Mutating a minibinder against a FaeA-like protein

The surface that the binder covered on this FaeA-like family protein from Enterobacteriaceae was made of two helices, the short turn between them and a neighbouring glycine-rich loop. It presented an isoleucine and a tyrosine, exposed backbone groups and several arginines, so it was partly hydrophobic and partly positively charged.

Target sequence: MKPGIDELMREYLENQKKHFGKTLFSTREIADAVGLTIYQVRGYLEMLQSSGVVEKVNSGRGRAGQWTLL

Starting sequence of the 93-residue minibinder: SGVDYKALLDILDGIKVEINEKTGDFKFASDADRQKAIRELRREISINEPNLSDLQMKINFRPTKKTIKAFRKVRRYINGVKKVLKKVEALSQ

A model of the two together, with the target as the first chain:
């Protein structure tokens, strides 16, 4: 049985925080790490934000999206 | 373009390119950067195509408003990325 997108991403984010203290992520680096498209990762991160799990960093104009694990 | 600006910035993150938000014009620092962009755009399309196929199969089995809306959204995204890919491939500089 394959884990869902939410399970894959939560596991990746939690492991990065637990083992490296990493809480700031770009959309691209998450997509590359878990083998998902930008479309999939953006959609899921927006859902996690609405649930209070992540927060989009207020990036400047012309910059790729970044997210903080709360 | 057919894909929103923020999504495009995410797709091309780590590639040395300037994208004019207003005109949609690209200015790559090198042909190597342009080739990287082509690979990333193709990757985005190829990984998303099975998602579109899966949604089509769900609609064929039981059409719902939710599934049709999701199908249209993914299709619009893929078509938008394809338009950008054509534009980047056509650059001769």
């Amino acid at each position: 049985m394959k884990p869902g997108i939410d399970e894959l991403m939560r596991e990746y984010l939690e492991n990065q925080k637990k083992h490296f203290g990493k809480t700031l992520f770009s959309t691209r680096e998450i997509a590359d790490a878990v083998g998902l498209t930008i479309y999939q990762v953006r959609g899921y991160l927006e859902m996690l934000q609405s649930s209070g799990v992540v927060e989009k960093v207020n990036s400047g104009r012309g910059r790729a999206g970044q997210w903080t694990l709360l | 373009s057919g894909v929103d600006y923020k999504a495009l910035l995410d797709i091309l993150d780590g590639i040395k390119v300037e994208i004019n938000e207003k005109t949609g014009d690209f200015k790559f620092a090198s042909d190597a950067d342009r080739q990287k962009a082509i690979r990333e755009l193709r990757r985005e399309i190829s990984i998303n195509e099975p998602n579109l196929s899966d949604l089509q199969m769900k609609i064929n089995f039981r059409p719902t408003k939710k599934t049709i809306k999701a199908f249209r959204k993914v299709r619009r995204y893929i078509n938008g990325v394809k338009k950008v890919l054509k534009k980047v491939e056509a650059l001769s500089q």

The complexes were computer models, and every binding outcome was predicted from them rather than measured.

At the start, D10 on the binder's first helix formed a salt bridge with target R42, while binder Y5 and L9 lay along the target's glycine-rich loop. The second helix brought E44, I47 and N48 against target T37, and E40 and R43 up to target R28. From the third helix, V74 and Y77 met target Y39. Each trial was compared with the parent, meaning the best design up to that point.

In the first trial, E44Y was predicted to diminish binding. The binder's glutamate had hydrogen-bonded to target T37 and to the backbone of target I38 and Y39. Those residues sat at the beginning of a helix, where free backbone NH groups typically welcome a carboxylate. A bulky, neutral tyrosine probably could not fill that role, and the variant could not be placed reliably on the target.

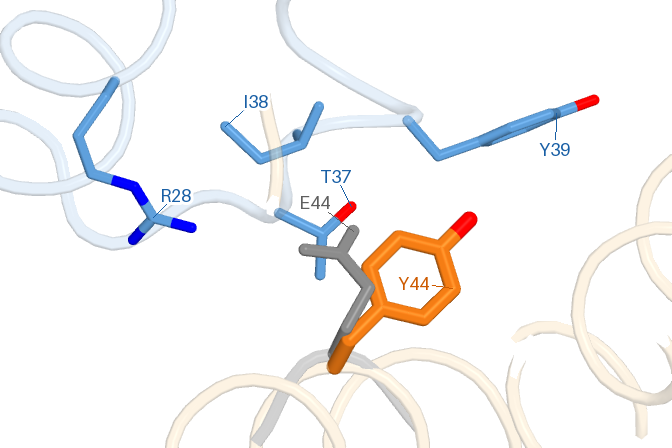
E44Y laid onto the parent's pose, with the old side chain in gray, the new one in orange and target R28, T37, I38 and Y39 in blue. Only one of the repeated predictions is pictured each time, with dashes for its possible hydrogen bonds; the text counts only contacts that most of the models share.

D13E, in the loop after the binder's first helix, was predicted to diminish binding. The aspartate had rested against target R28 and A64, and with glutamate the binder's position became uncertain. Since the charge was unchanged, the extra methylene may have been more than the site could accommodate.

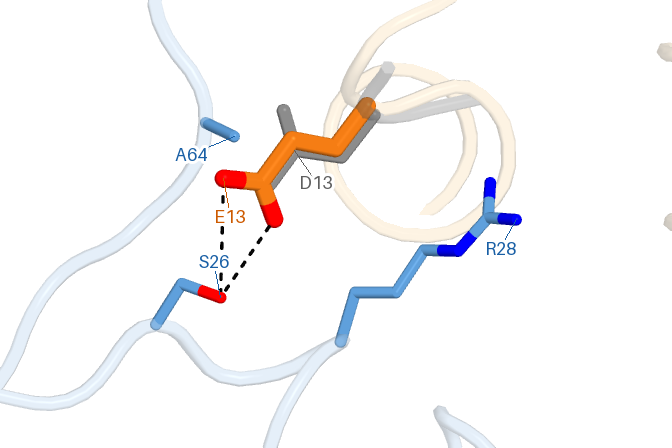
D13E beside target S26, R28 and A64.

For E44F, the prediction was diminished binding. No dependable arrangement of the complex emerged, but a phenyl ring has no polar atoms with which to replace the glutamate's hydrogen bonds. Any hydrophobic contact it could offer target I38 was apparently a poor exchange.

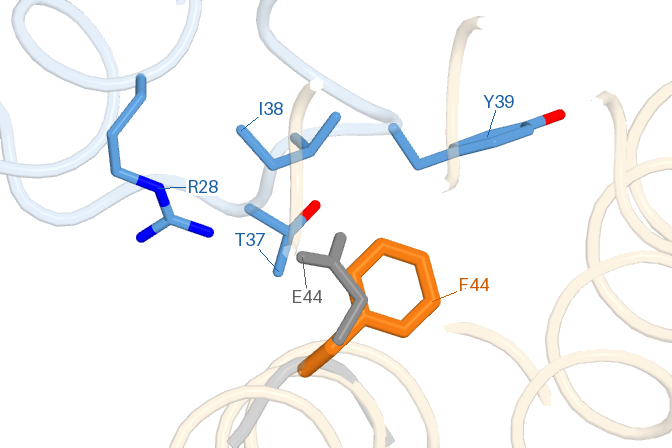
E44F superimposed on the parent's pose, with target R28, T37, I38 and Y39.

V74L, on the third helix, was predicted to boost binding and was carried forward. Valine and leucine both lay against target Y39, so the partner stayed the same. Leucine reaches one carbon farther from the helix, which plausibly let it fit more closely against the aromatic ring.

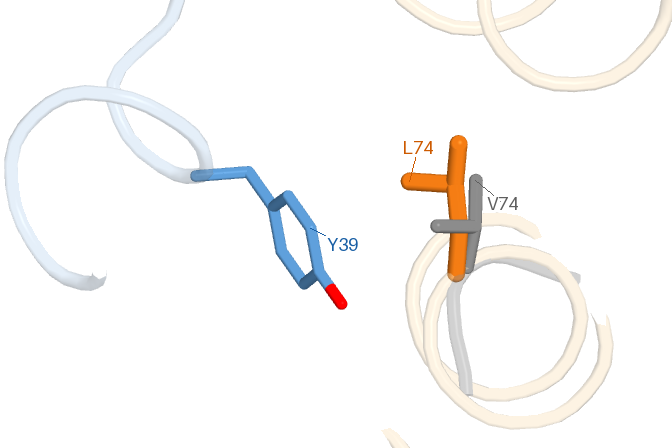
V74L next to target Y39.

On this new parent, D10H was predicted to diminish binding sharply. The aspartate had nestled against target T27 and I38, paired with R42 and hydrogen-bonded to the backbone of G65, tying the target's helices and loop to one binder side chain. Histidine is larger and mostly neutral, so it probably matched neither the space nor the charge. The variant had no well-defined bound position.

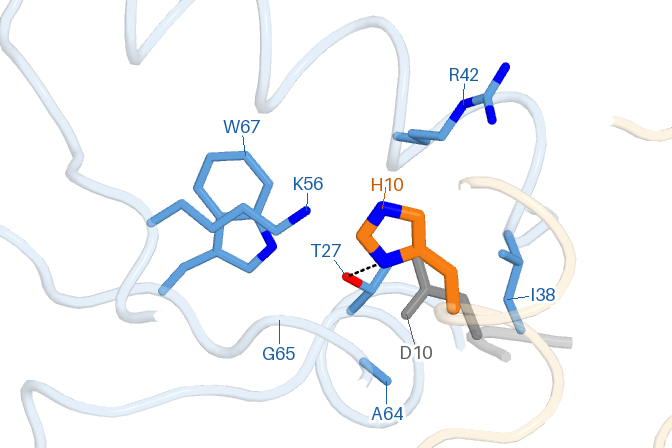
D10H among target residues including T27, I38, R42 and G65.

Together, L9Y+E40Y were predicted to boost binding, and both joined V74L in the parent. Binder L9 had touched target G62, R63 and A64, whereas Y9 leaned on R63. At binder position 40, a salt bridge with target R28 gave way to tyrosine packing against that arginine. Aromatic rings often lie favorably along arginine side chains, which may explain the gain, although neither mutation was tested alone. The gain came despite the loss of contacts from binder D4, Y5 and K6 to target R42, G62 and R63, respectively.

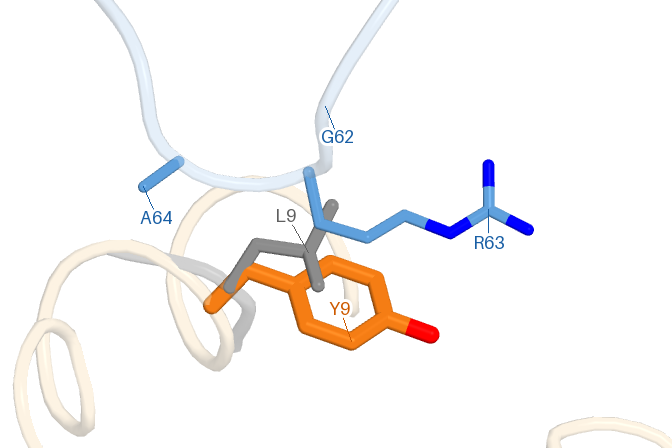
L9Y alongside target G62, R63 and A64.

E44Q was predicted to diminish binding greatly. In the parent, E44 touched target I38 and accepted hydrogen bonds from the backbone of I38 and Y39, while the variant could not be positioned with any certainty. Glutamine keeps nearly the same shape but loses the charge and replaces one oxygen with a donor group, which suggested that the carboxylate itself mattered.

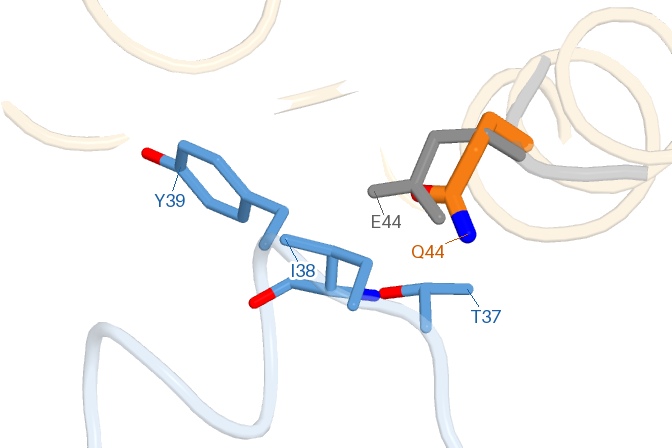
E44Q overlaid on the parent's pose, near target T37, I38 and Y39.

The pair D10Y+R43E was predicted to diminish binding severely, and it left no trustworthy model of the interface. Tyrosine removed the carboxylate that had paired with target R42. Binder R43 had been close to target R28 and salt-bridged to target D32, so reversing its charge could have traded one repulsion for another. The earlier histidine result made position 10 a likely contributor, but the two effects could not be separated.

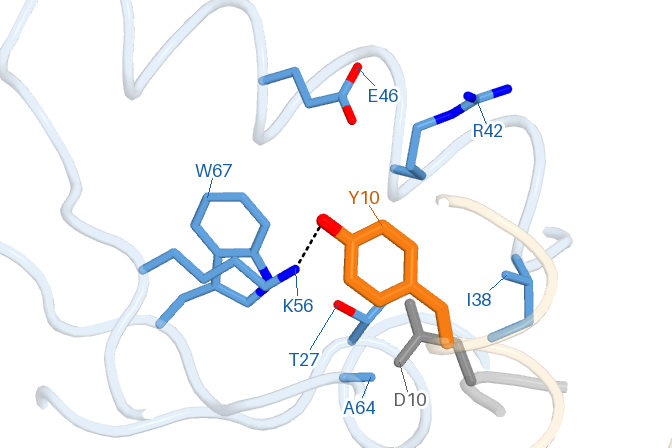
D10Y with surrounding target residues, including T27, I38, R42 and A64.

Tried again on the current parent, E44Y was predicted to diminish binding by a wide margin. The binder once more lacked a clear placement. The mutations acquired elsewhere apparently could not make up for the glutamate's hydrogen bonds to the backbone of target I38 and Y39.

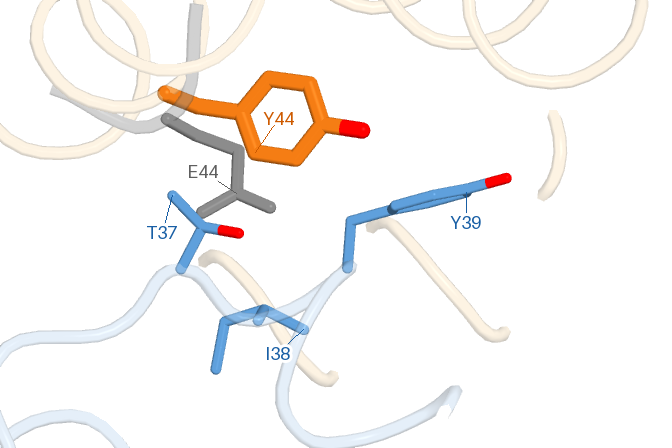
E44Y laid onto the parent's pose beside target T37, I38 and Y39.

With K6R+N48V, binding was predicted to diminish. Binder K6 had only grazed target R42, and the arginine put a positive charge close to it. On the second helix, V48 kept the asparagine's contact with target T37 but lost its hydrogen bond. Either the repulsion or the missing bond could have been responsible.

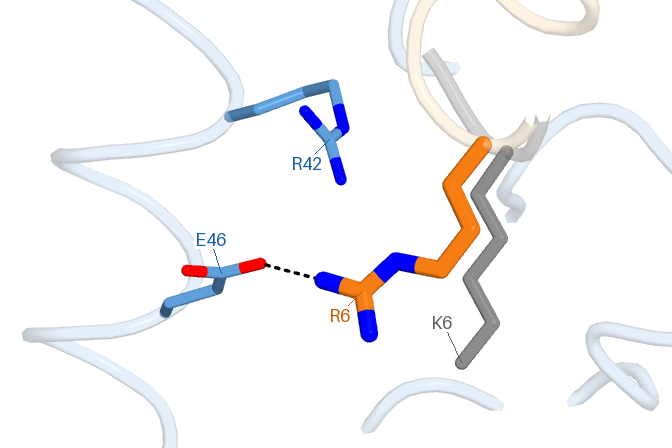
K6R near target R42 and E46.

R43W+L74R was predicted to diminish binding. Tryptophan removed the like-charge encounter with target R28, but it gave up the salt bridge to D32 and only brushed L36. Binder R74 still lay against target Y39, though a charged side chain may have suited that spot less well than leucine. Binder N48 also lost its packing against target T37, so there were several possible causes.

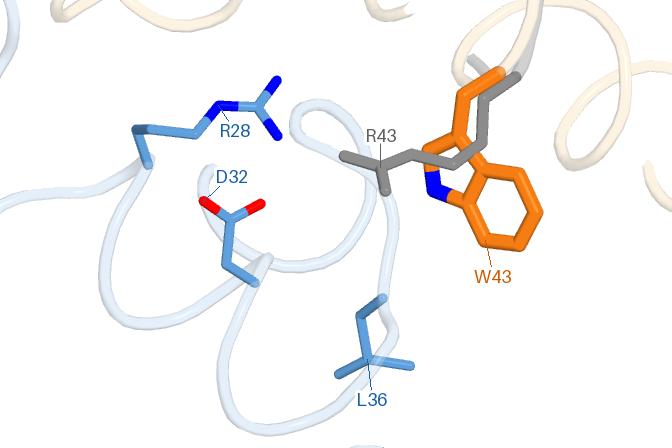
R43W with target R28, D32 and L36.

The second-helix mutation I47M was predicted to boost binding, and this variant became the parent. Isoleucine had contacted target T37, and methionine kept that contact while extending to L36. Its longer, unbranched and flexible side chain probably followed the turn between the target's helices more closely.

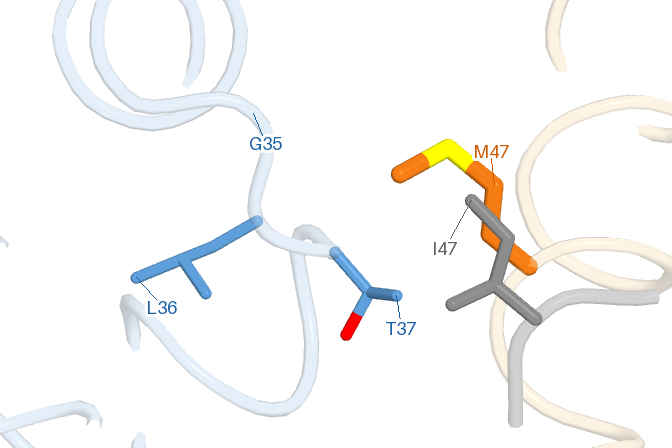
I47M beside target G35, L36 and T37.

K6D+D25E left predicted binding about the same and was not kept. In this parent, binder residue 6 hydrogen-bonded to target R42 through its own backbone, and aspartate preserved that bond. Position 25, on the binder's second strand, made no lasting contact with the target as either residue.

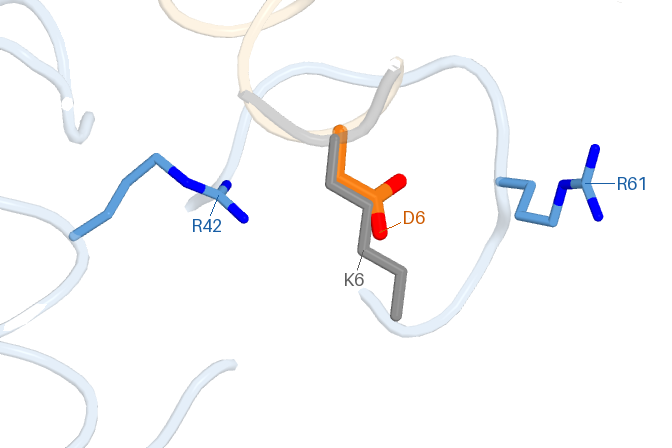
K6D with target R42 and R61.

K6G made essentially no difference to predicted binding, so the parent stood. The backbone hydrogen bond to target R42 survived removal of the side chain. Nearby, binder D4 gained a salt bridge with R42 while D10 lost its packing against it, changes that may have offset each other.

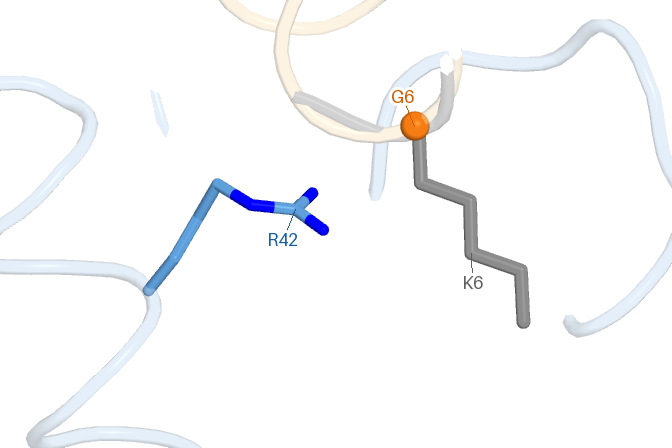
K6G next to target R42.

I11Y, on the first helix, was predicted to diminish binding markedly. Isoleucine had sat against target I38 while its backbone hydrogen-bonded to target R28. Tyrosine still touched I38, but that bond disappeared and the binder shifted. Binder A7 came away from target R42, D10 lost its bond to the G65 backbone, and E44 no longer packed against T37. The ring was probably too large to fit without displacing its neighbours.

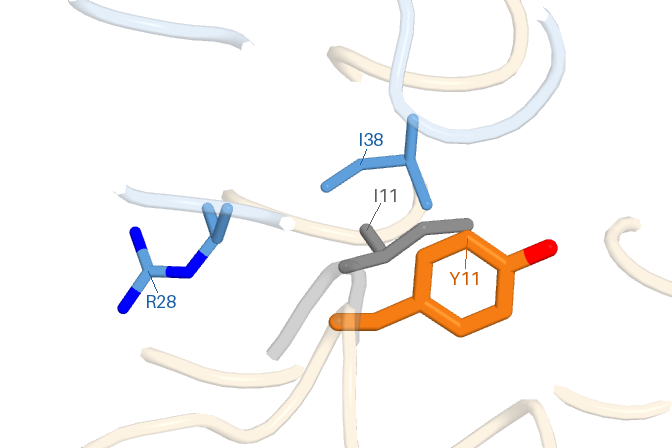
I11Y with target R28 and I38.

Binding was predicted to diminish with Y9N+D54W. Binder Y9 now covered target G62 and R63, and the smaller, polar asparagine reached only R63. Position 54, on the second helix, had no persistent contact with the target before or after. Reduced coverage of the loop was therefore the simpler explanation, though an indirect effect of the tryptophan could not be excluded.

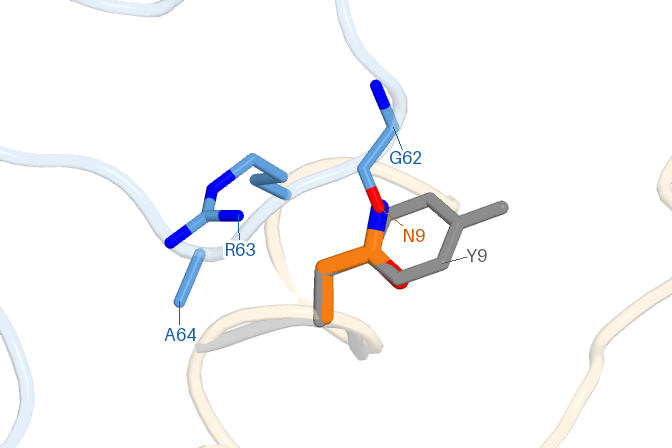
Y9N alongside target G62, R63 and A64.

Y77L, on the third helix, was predicted to diminish binding strongly. Leucine still touched target Y39, but binder E44 lost its hydrogen bond to that residue's backbone, and binder A7 lost contact with target R42. The broad tyrosine ring may have helped seat the binder in a way that leucine could not.

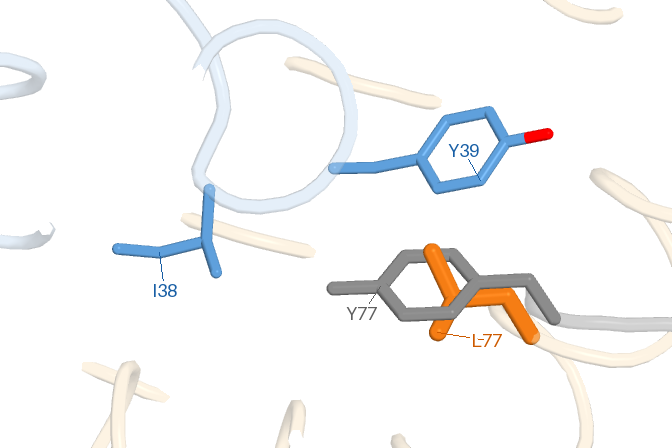
Y77L near target I38 and Y39.

K6R on its own was predicted to leave binding roughly unchanged and was not adopted. The backbone hydrogen bond to target R42 remained, although binder D10 lost its packing against that arginine. This pointed to N48V as the likelier cause of the loss with K6R+N48V, with the caveat that the two trials had different parents.

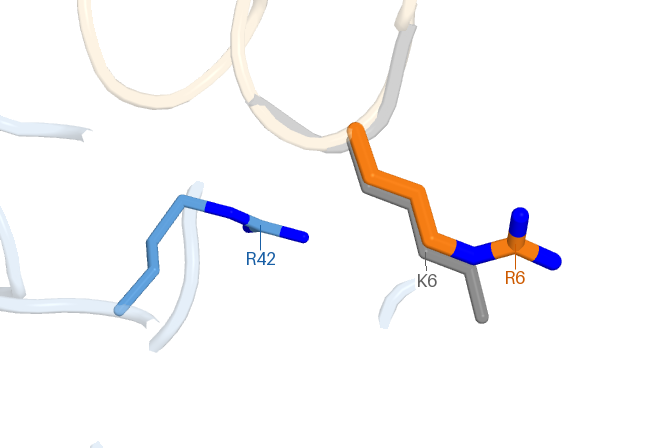
K6R beside target R42.

The best design overall carried L9Y+E40Y+I47M+V74L. Together these mutations were predicted to boost binding greatly over the starting design, and the interface was modelled with confidence.

Final sequence: SGVDYKALYDILDGIKVEINEKTGDFKFASDADRQKAIRYLRREISMNEPNLSDLQMKINFRPTKKTIKAFRKLRRYINGVKKVLKKVEALSQ

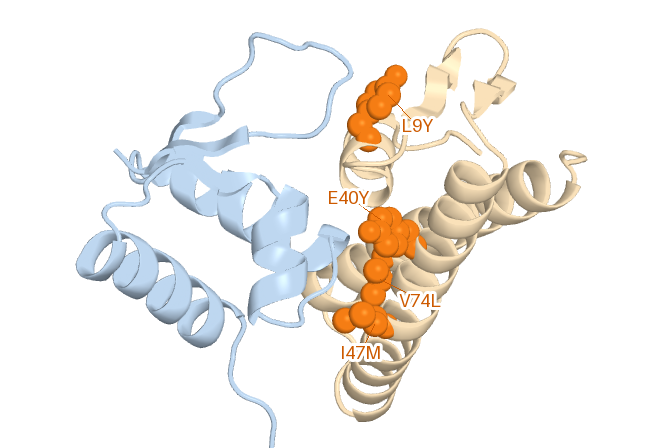
The whole final complex, with the target in pale blue, the binder in pale orange and the side chains that differ from the start as orange spheres.

Against this target, the predictions favored a binder anchored by precisely placed carboxylates: D10 against target R42 and the G65 backbone, and E44 against the backbone of target I38 and Y39. Close by, they preferred isoleucine to tyrosine at binder position 11 and the shorter aspartate to glutamate at 13. Around these anchors they favored Y77 and L74 on target Y39, a flexible methionine at 47 across target L36 and T37, and, as a pair, tyrosines at 9 and 40 against target R63 and R28. A side chain at 48 able to hydrogen-bond with target T37 probably helped, whereas position 6 worked through its backbone and tolerated very different residues. The changes they most disfavored were replacing either anchoring carboxylate, even with a similarly shaped amide at 44, putting a bulky ring at 11, and exchanging the tyrosine at 77 for a smaller aliphatic side chain.